# Reshaping a minibinder against serine acetyltransferase

The binder covers a surface made mostly of loops on serine acetyltransferase from Desulfobacteraceae. Small and nonpolar side chains lie in the middle, with charged ones around the edges.

Target sequence: MIDLDTIREDVRRMHGQATAPGRRQLWFQVFRLAWKEPLFFRILVLRHYQWSNRKGLRNLPLMWIANFRLKAYVEINTLAIGPGLRIYHGDGIVIASGAVIGRGMTLEHQVTIGNRIGHEGELGCPTIGDDVFIGVGAKVLGAIRIGNNVRIGANAVVLHDVPDNATVVGVPGKVVRIAGMCPEEADAETD

Starting binder, 64 residues: SAEKILKRFDSLPPKHQPMRTRPYLLKALANELTDEERKEFLKEMLKRMKDNPEAQKNIKKALQ

Co-folded model of the target and the binder:
Amino acid sequence: MIDLDTIREDVRRMHGQATAPGRRQLWFQVFRLAWKEPLFFRILVLRHYQWSNRKGLRNLPLMWIANFRLKAYVEINTLAIGPGLRIYHGDGIVIASGAVIGRGMTLEHQVTIGNRIGHEGELGCPTIGDDVFIGVGAKVLGAIRIGNNVRIGANAVVLHDVPDNATVVGVPGKVVRIAGMCPEEADAETD
Amino acid sequence: SAEKILKRFDSLPPKHQPMRTRPYLLKALANELTDEERKEFLKEMLKRMKDNPEAQKNIKKALQ
């Protein structure tokens, strides 16, 4: 059975929806939401793959077909993604197989999370903490750490570690704010 | 496999390894493992973090 706590968080993140208290009612809510929201259906396919992998089972044929067709649209190549994934628009998203992502990730479209070409260690994908927002067109690349509660601005190219609570913008990505710090303290943390 | 995930952990710089012991990151990594492999992963992660009580607490919570 798909982890109920995970699917409840996915439902909660979709338009702030309250989750049904009963299991049967929850699954009615899940299937209704997947029917109405194609991007929630994409997340449901991911959660099916996590469950089937955990149990050593074959994927359902319809889920295999769905994953195959949706891959050109939203390419997710890792199972290491925590609960509460929210995808606002689903075009041009690529998440590489080495990526590890905590809970509460928010993605906009045209986002890449993956390797850096030309770097030593070909398995170098980002580790991204909890409650991270990645704005449209951003690239998060390499064997780097992105902390919790980080905001990555539109079209930012993030190639270095980002501390918790930071906001990163630009090319190359630079920390411009750390929540709860004055500008002078924030500059010292990112140096 | 658990062995493959542990090799990926060991290849990280020491300064990055504590990041992967945060509860939801451990839970995320565990999605790549079968139920059987998770038991081995738990044992090895607790062994590696024997000198870090906070990490041990997070590991137990994430993989229960």

All structures and binding changes here come from computation, not measurement. Each design makes swaps in the template, the best binder so far.

## p.Lys27Tyr

Problem: Binder Lys27 forms a salt bridge with target Asp3. Is p.Lys27Tyr predicted to bind better, worse or the same as the template?

Solution: Far worse. Tyrosine only grazes Asp3, and binder Met19 loses target Thr127. Removing the charge pair may contribute.

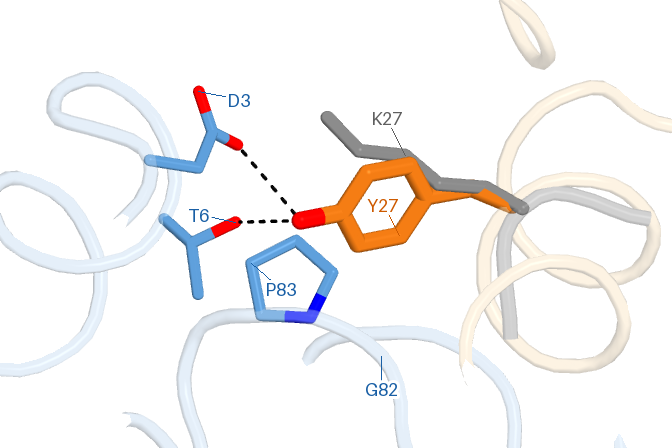
p.Lys27Tyr near target Asp3, with the old side chain gray, the new one orange and target residues blue. Dashes in these pictures mark polar contacts in a single prediction; the text counts only contacts that most of the models share.

## p.Arg20Thr, p.Leu25Phe, p.Thr34Gln

Problem: Binder Arg20 hydrogen-bonds to target Thr127, Leu25 rests on target Val100, Ile101, Thr127 and Gly129, and Thr34 is peripheral. Evaluate the effect of these swaps on affinity.

Solution: Predicted affinity decreases. Binder Thr20 makes no lasting contact, Phe25 keeps only target Val100 and Thr127, and Gln34 stays peripheral. Thinner coverage of this patch is a plausible cause.

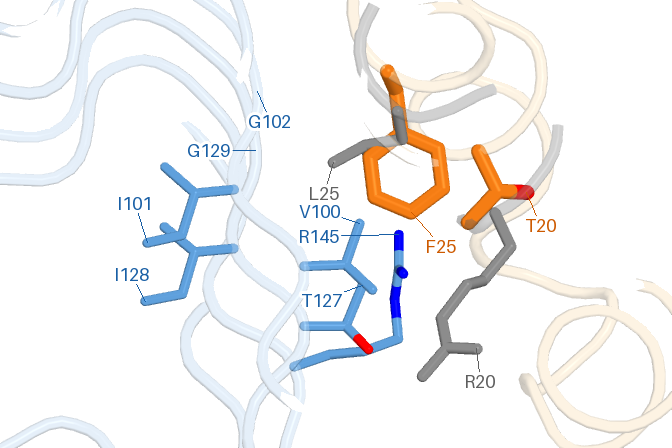
p.Leu25Phe and p.Arg20Thr beside target Val100, Ile101 and Thr127.

## p.Asn31Ser, p.Glu32Tyr, p.Thr34Glu

Problem: Binder Asn31 and Glu32 both contact target Asn53 and Leu79, Glu32 hydrogen-bonds to target Thr78, and Thr34 skims the edge. Would these swaps make the binder better?

Solution: Probably not; it looks far worse. The modelled pose shifts, and binder Ser31 and Tyr32 hardly reach the target. A salt bridge from binder Glu34 to target Lys55 apparently cannot compensate.

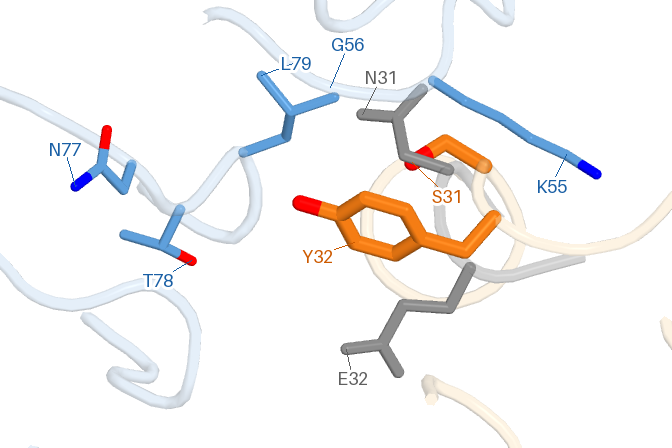
p.Glu32Tyr and p.Asn31Ser near target Thr78 and Leu79, with the old binder overlaid on the new pose.

## p.Arg22Phe, p.Leu33Glu, p.Asp35Leu

Problem: Binder Arg22 bonds to target Asn148 and Asp164, Leu33 brushes target Asn53 and Arg54, and Asp35 pairs with target Arg54 and Lys55. With these swaps, would binding get stronger?

Solution: No, it is predicted to weaken greatly. No reliable pose emerges. Removing salt bridges at both ends of the interface may be responsible.

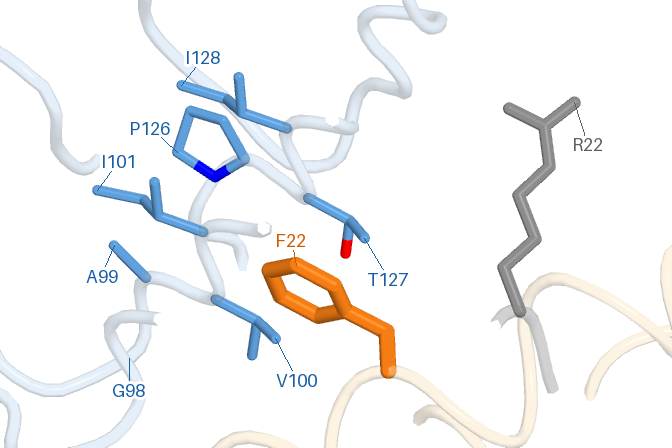
p.Arg22Phe overlaid on the earlier pose, with target Val100, Thr127 and Ile128.

## p.Tyr24Asn, p.Glu32Gln, p.Leu33Phe

Problem: Binder Tyr24 lies against target Pro83, Arg103 and Asp130, Glu32 against target Leu79 and Ala80, and Leu33 at the fringe. Any binding benefit from these swaps?

Solution: Yes, a predicted benefit, and this becomes the template. Binder Asn24 adds a hydrogen bond to target Asp130, Gln32 stays in place without the bond to target Thr78, and Phe33 remains marginal. The new bond may help, but no swap is tested alone. Binder Lys27 also loses its salt bridge, so that pairing seems dispensable here.

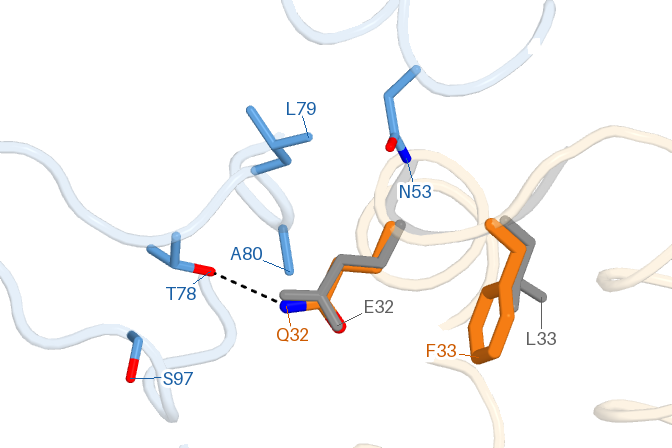
p.Glu32Gln and p.Leu33Phe near target Asn53, Leu79 and Ala80.

## p.Arg20Gln, p.Ala28Lys, p.Leu29Ile

Problem: Binder Arg20 contacts target Gly98, Val100 and Thr127, Ala28 sits against target Ala80 and Ile81, and Leu29 meets target Val100. Is this variant predicted to be better, worse or the same?

Solution: Far worse, with no dependable pose. A long, charged lysine may not fit in alanine's place, though the other swaps could share the blame.

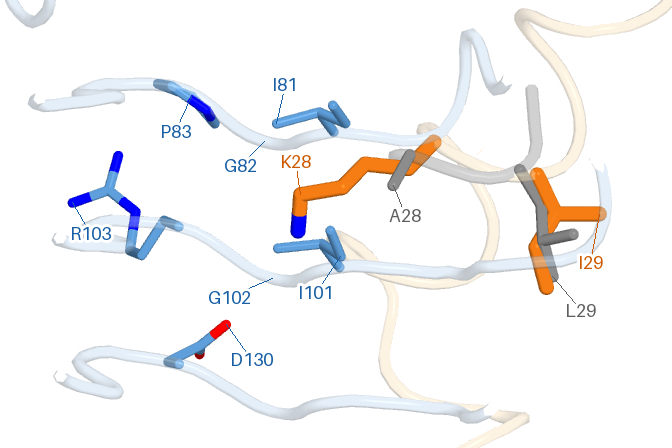
p.Ala28Lys and p.Leu29Ile near target Ile81, Gly82 and Ile101.

## p.Ala28Ser

Problem: The methyl group of binder Ala28 touches target Ala80 and Ile81. Evaluate the effect of p.Ala28Ser on affinity.

Solution: Computed affinity decreases. Serine keeps both contacts and hydrogen-bonds to the target backbone at Gly82 and Ile101, but binder His16 and Arg20 each lose a contact. The new bonds may not repay the cost of stripping water from a hydroxyl.

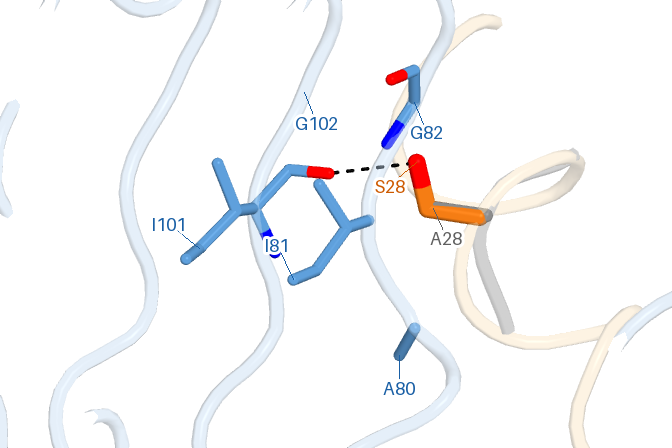
p.Ala28Ser among target Ala80, Ile81, Gly82 and Ile101.

## p.Phe33Leu, p.Asp35Ser, p.Arg38Asp

Problem: Binder Phe33 is marginal, Asp35 forms salt bridges with target Arg54 and Lys55, and Arg38 sits near the like charge of Arg54. Would these swaps improve the binder?

Solution: Probably not; the prediction is far worse and gives no trustworthy pose. Removing a repulsion sounds helpful, but these swaps also remove salt bridges and might disturb the binder's fourth helix.

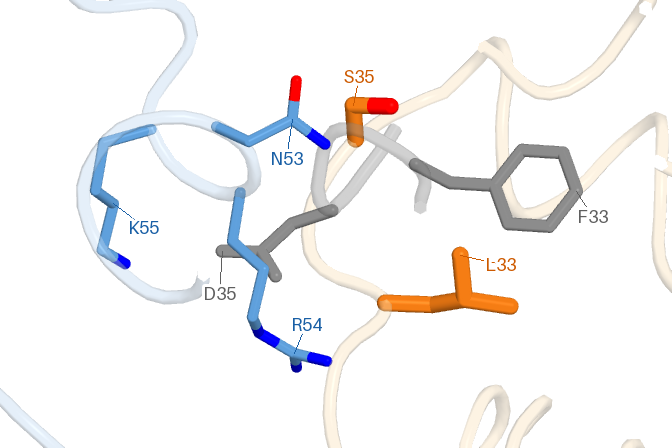
p.Asp35Ser and p.Phe33Leu overlaid on the earlier pose, near target Asn53, Arg54 and Lys55.

## p.Arg20Trp

Problem: Binder Arg20 lies across target Val100 and Thr127, hydrogen-bonding to Thr127 and the target's Gly98 backbone. With p.Arg20Trp, would binding get stronger?

Solution: Yes, it is predicted to strengthen, and the swap joins the template. Tryptophan keeps the Val100 and Thr127 contacts, including the hydrogen bond, while binder Arg8 takes over bonding to Gly98. A broad ring that can donate a hydrogen bond likely suits this partly nonpolar patch.

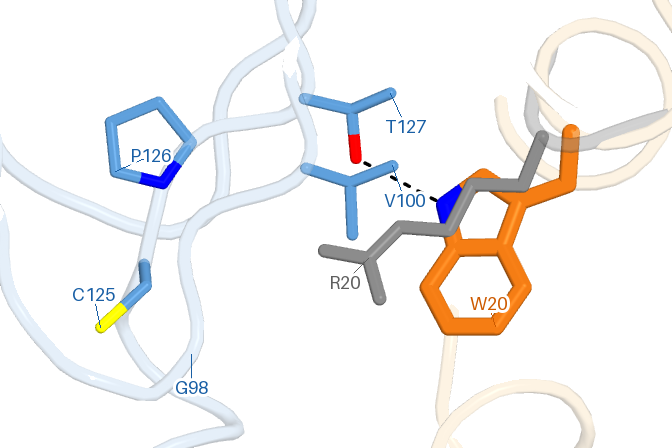
p.Arg20Trp beside target Gly98, Val100 and Thr127.

## p.Arg8Ala, p.His16Met, p.Asn31Glu

Problem: Binder Arg8 hydrogen-bonds to target Gly98, His16 to target Asp161, and Asn31 to target Asn53, Arg54 and Ile81. Any binding benefit from these swaps?

Solution: None; together they are a predicted liability. Binder Ala8 loses contact, and Met16 touches target Ala143 and Ile144 without bonding to Asp161. Binder Glu31 gains a salt bridge with Arg54 but drops the Ile81 bond. The lost hydrogen bonds probably outweigh the gain.

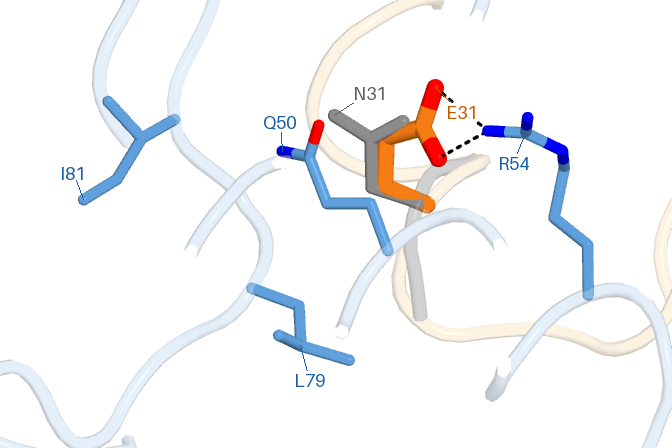
p.Asn31Glu among target Gln50, Arg54, Leu79 and Ile81.

## p.Leu29Phe

Problem: Binder Leu29 leans on target Val100. Is p.Leu29Phe predicted to be better, worse or the same?

Solution: Far worse. Phenylalanine still reaches Val100, but binder Trp20 loses that contact and binder Ala28 loses target Ile81. The ring may crowd its neighbours out of position.

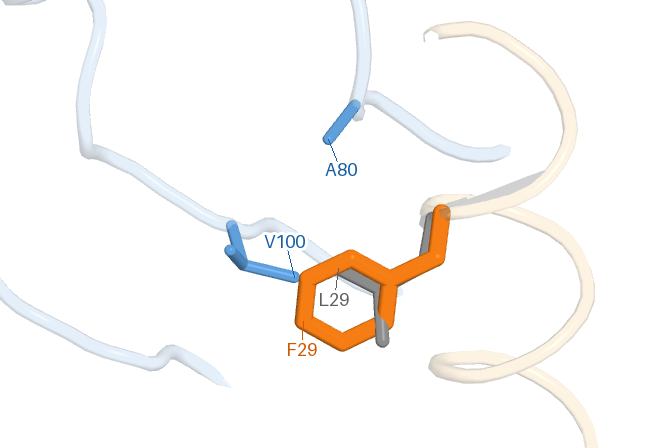
p.Leu29Phe beside target Ala80 and Val100.

## p.Leu25Tyr

Problem: Binder Leu25 nestles against target Val100 and Ile101. Evaluate the effect of p.Leu25Tyr on affinity.

Solution: Predicted affinity decreases sharply. Tyrosine hydrogen-bonds to the target backbone at Val100 and Ile128, yet binder Arg22 loses its salt bridge with target Asp164. Accommodating the ring may strain the wider interface.

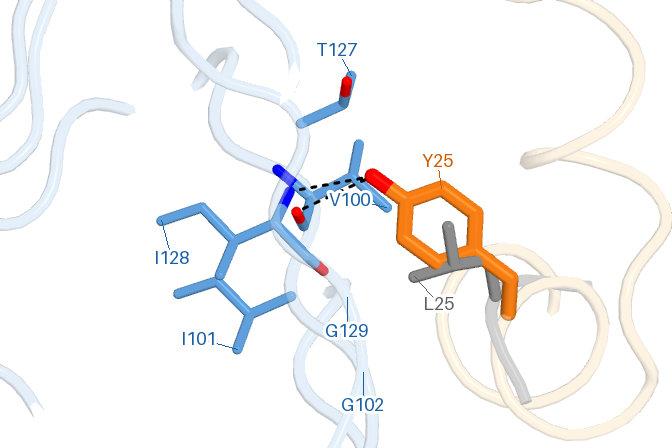
p.Leu25Tyr among target Val100, Gly102, Thr127 and Ile128.

## p.Met19Arg, p.Leu29Phe, p.Asp35Leu

Problem: Binder Met19 covers target Thr127, Ile128 and Arg145, Leu29 touches target Val100, and Asp35 pairs with target Lys55. Would these swaps make the binder better?

Solution: Probably not; it looks far worse in the model. Binder Arg19 finds no stable partner, Leu35 keeps only a backbone bond to target Arg54, and Phe29 still meets Val100. Since p.Leu29Phe alone is very unfavorable, the cost of the others is unclear.

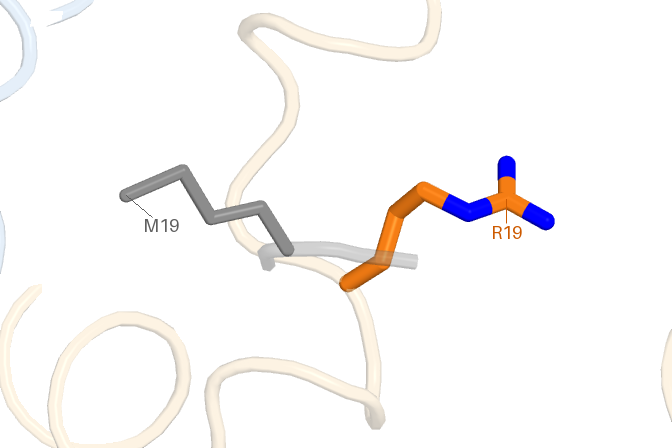
p.Met19Arg, with the old binder overlaid on the new pose and no target residue close enough to draw.

## p.Leu25Glu

Problem: Binder Leu25 offers a nonpolar surface to target Val100 and Ile101. With p.Leu25Glu, would binding get stronger?

Solution: No, it is expected to weaken instead. Glutamate gives up both contacts and sits near the negative target Asp130. Lost packing and charge repulsion probably both matter.

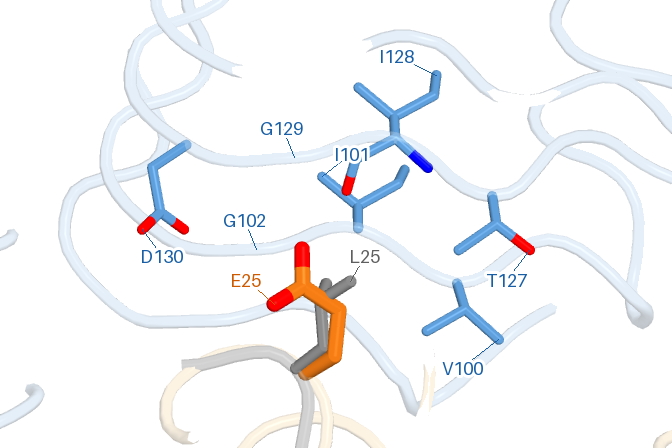
p.Leu25Glu near target Val100, Ile101 and Asp130.

## p.Asp35Tyr

Problem: Binder Asp35 shares a backbone hydrogen bond with target Arg54 and a salt bridge with target Lys55. Any binding benefit from p.Asp35Tyr?

Solution: No predicted benefit or harm to speak of, so the template stays. Tyrosine keeps the backbone bond and lies against both residues, perhaps replacing the salt bridge with packing.

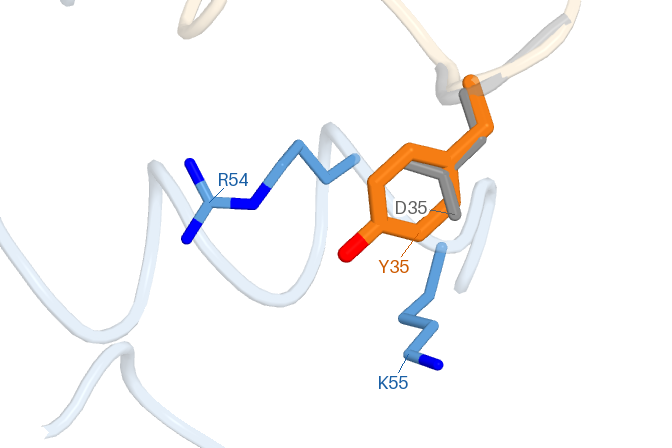
p.Asp35Tyr beside target Arg54 and Lys55.

## p.Ala28Phe

Problem: Binder Ala28 sits close against target Ala80 and Ile81. Is p.Ala28Phe predicted to be better, worse or the same?

Solution: Far worse. No credible pose is found, which suggests there is no room for a ring.

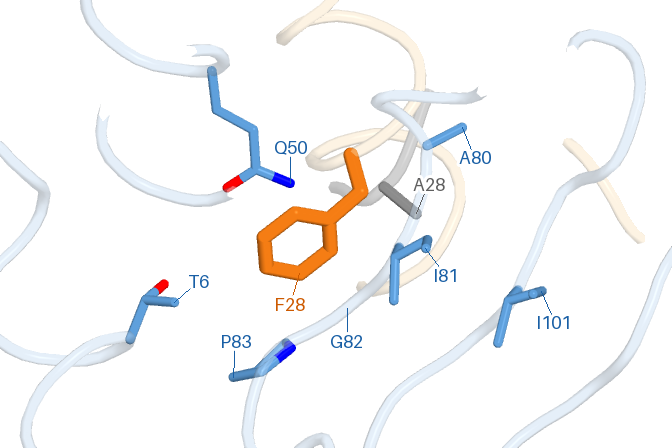
p.Ala28Phe with target Ala80, Ile81, Gly82 and Ile101.

## What the target wants

The best design carries p.Arg20Trp, p.Tyr24Asn, p.Glu32Gln and p.Leu33Phe. It is predicted to bind far better than the start, with a confidently modelled interface.

Final binder: SAEKILKRFDSLPPKHQPMWTRPNLLKALANQFTDEERKEFLKEMLKRMKDNPEAQKNIKKALQ

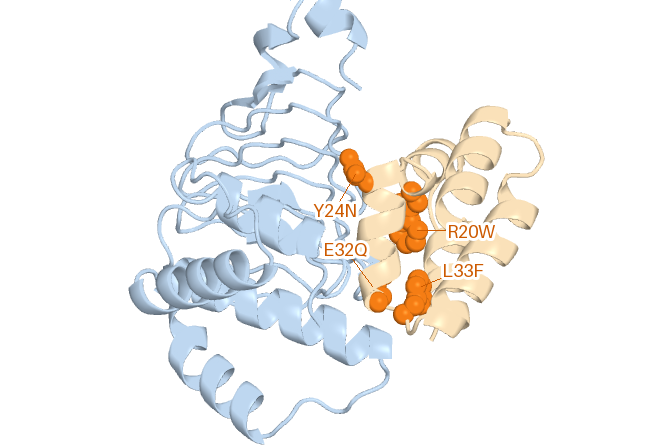
The final complex, with the target pale blue, the binder pale orange and the changed side chains as orange spheres.

The predictions favor a closely fitted nonpolar center: tiny binder Ala28 against target Ala80 and Ile81, binder Leu25 and Leu29 on target Val100, and binder Trp20 spanning target Val100 and Thr127.

Around it, the favored design keeps binder Met19 on target Ile128 and polar links from binder Arg8, His16, Arg22, Asn24, Asn31 and Gln32, although none is tested individually. Binder position 35 accepts aspartate or tyrosine.

The predictions disfavor aromatic rings at binder positions 25, 27, 28 and 29, negative charge at 25, and even a hydroxyl at 28. Extra hydrogen bonds in the center appear to count for less than preserving the fit.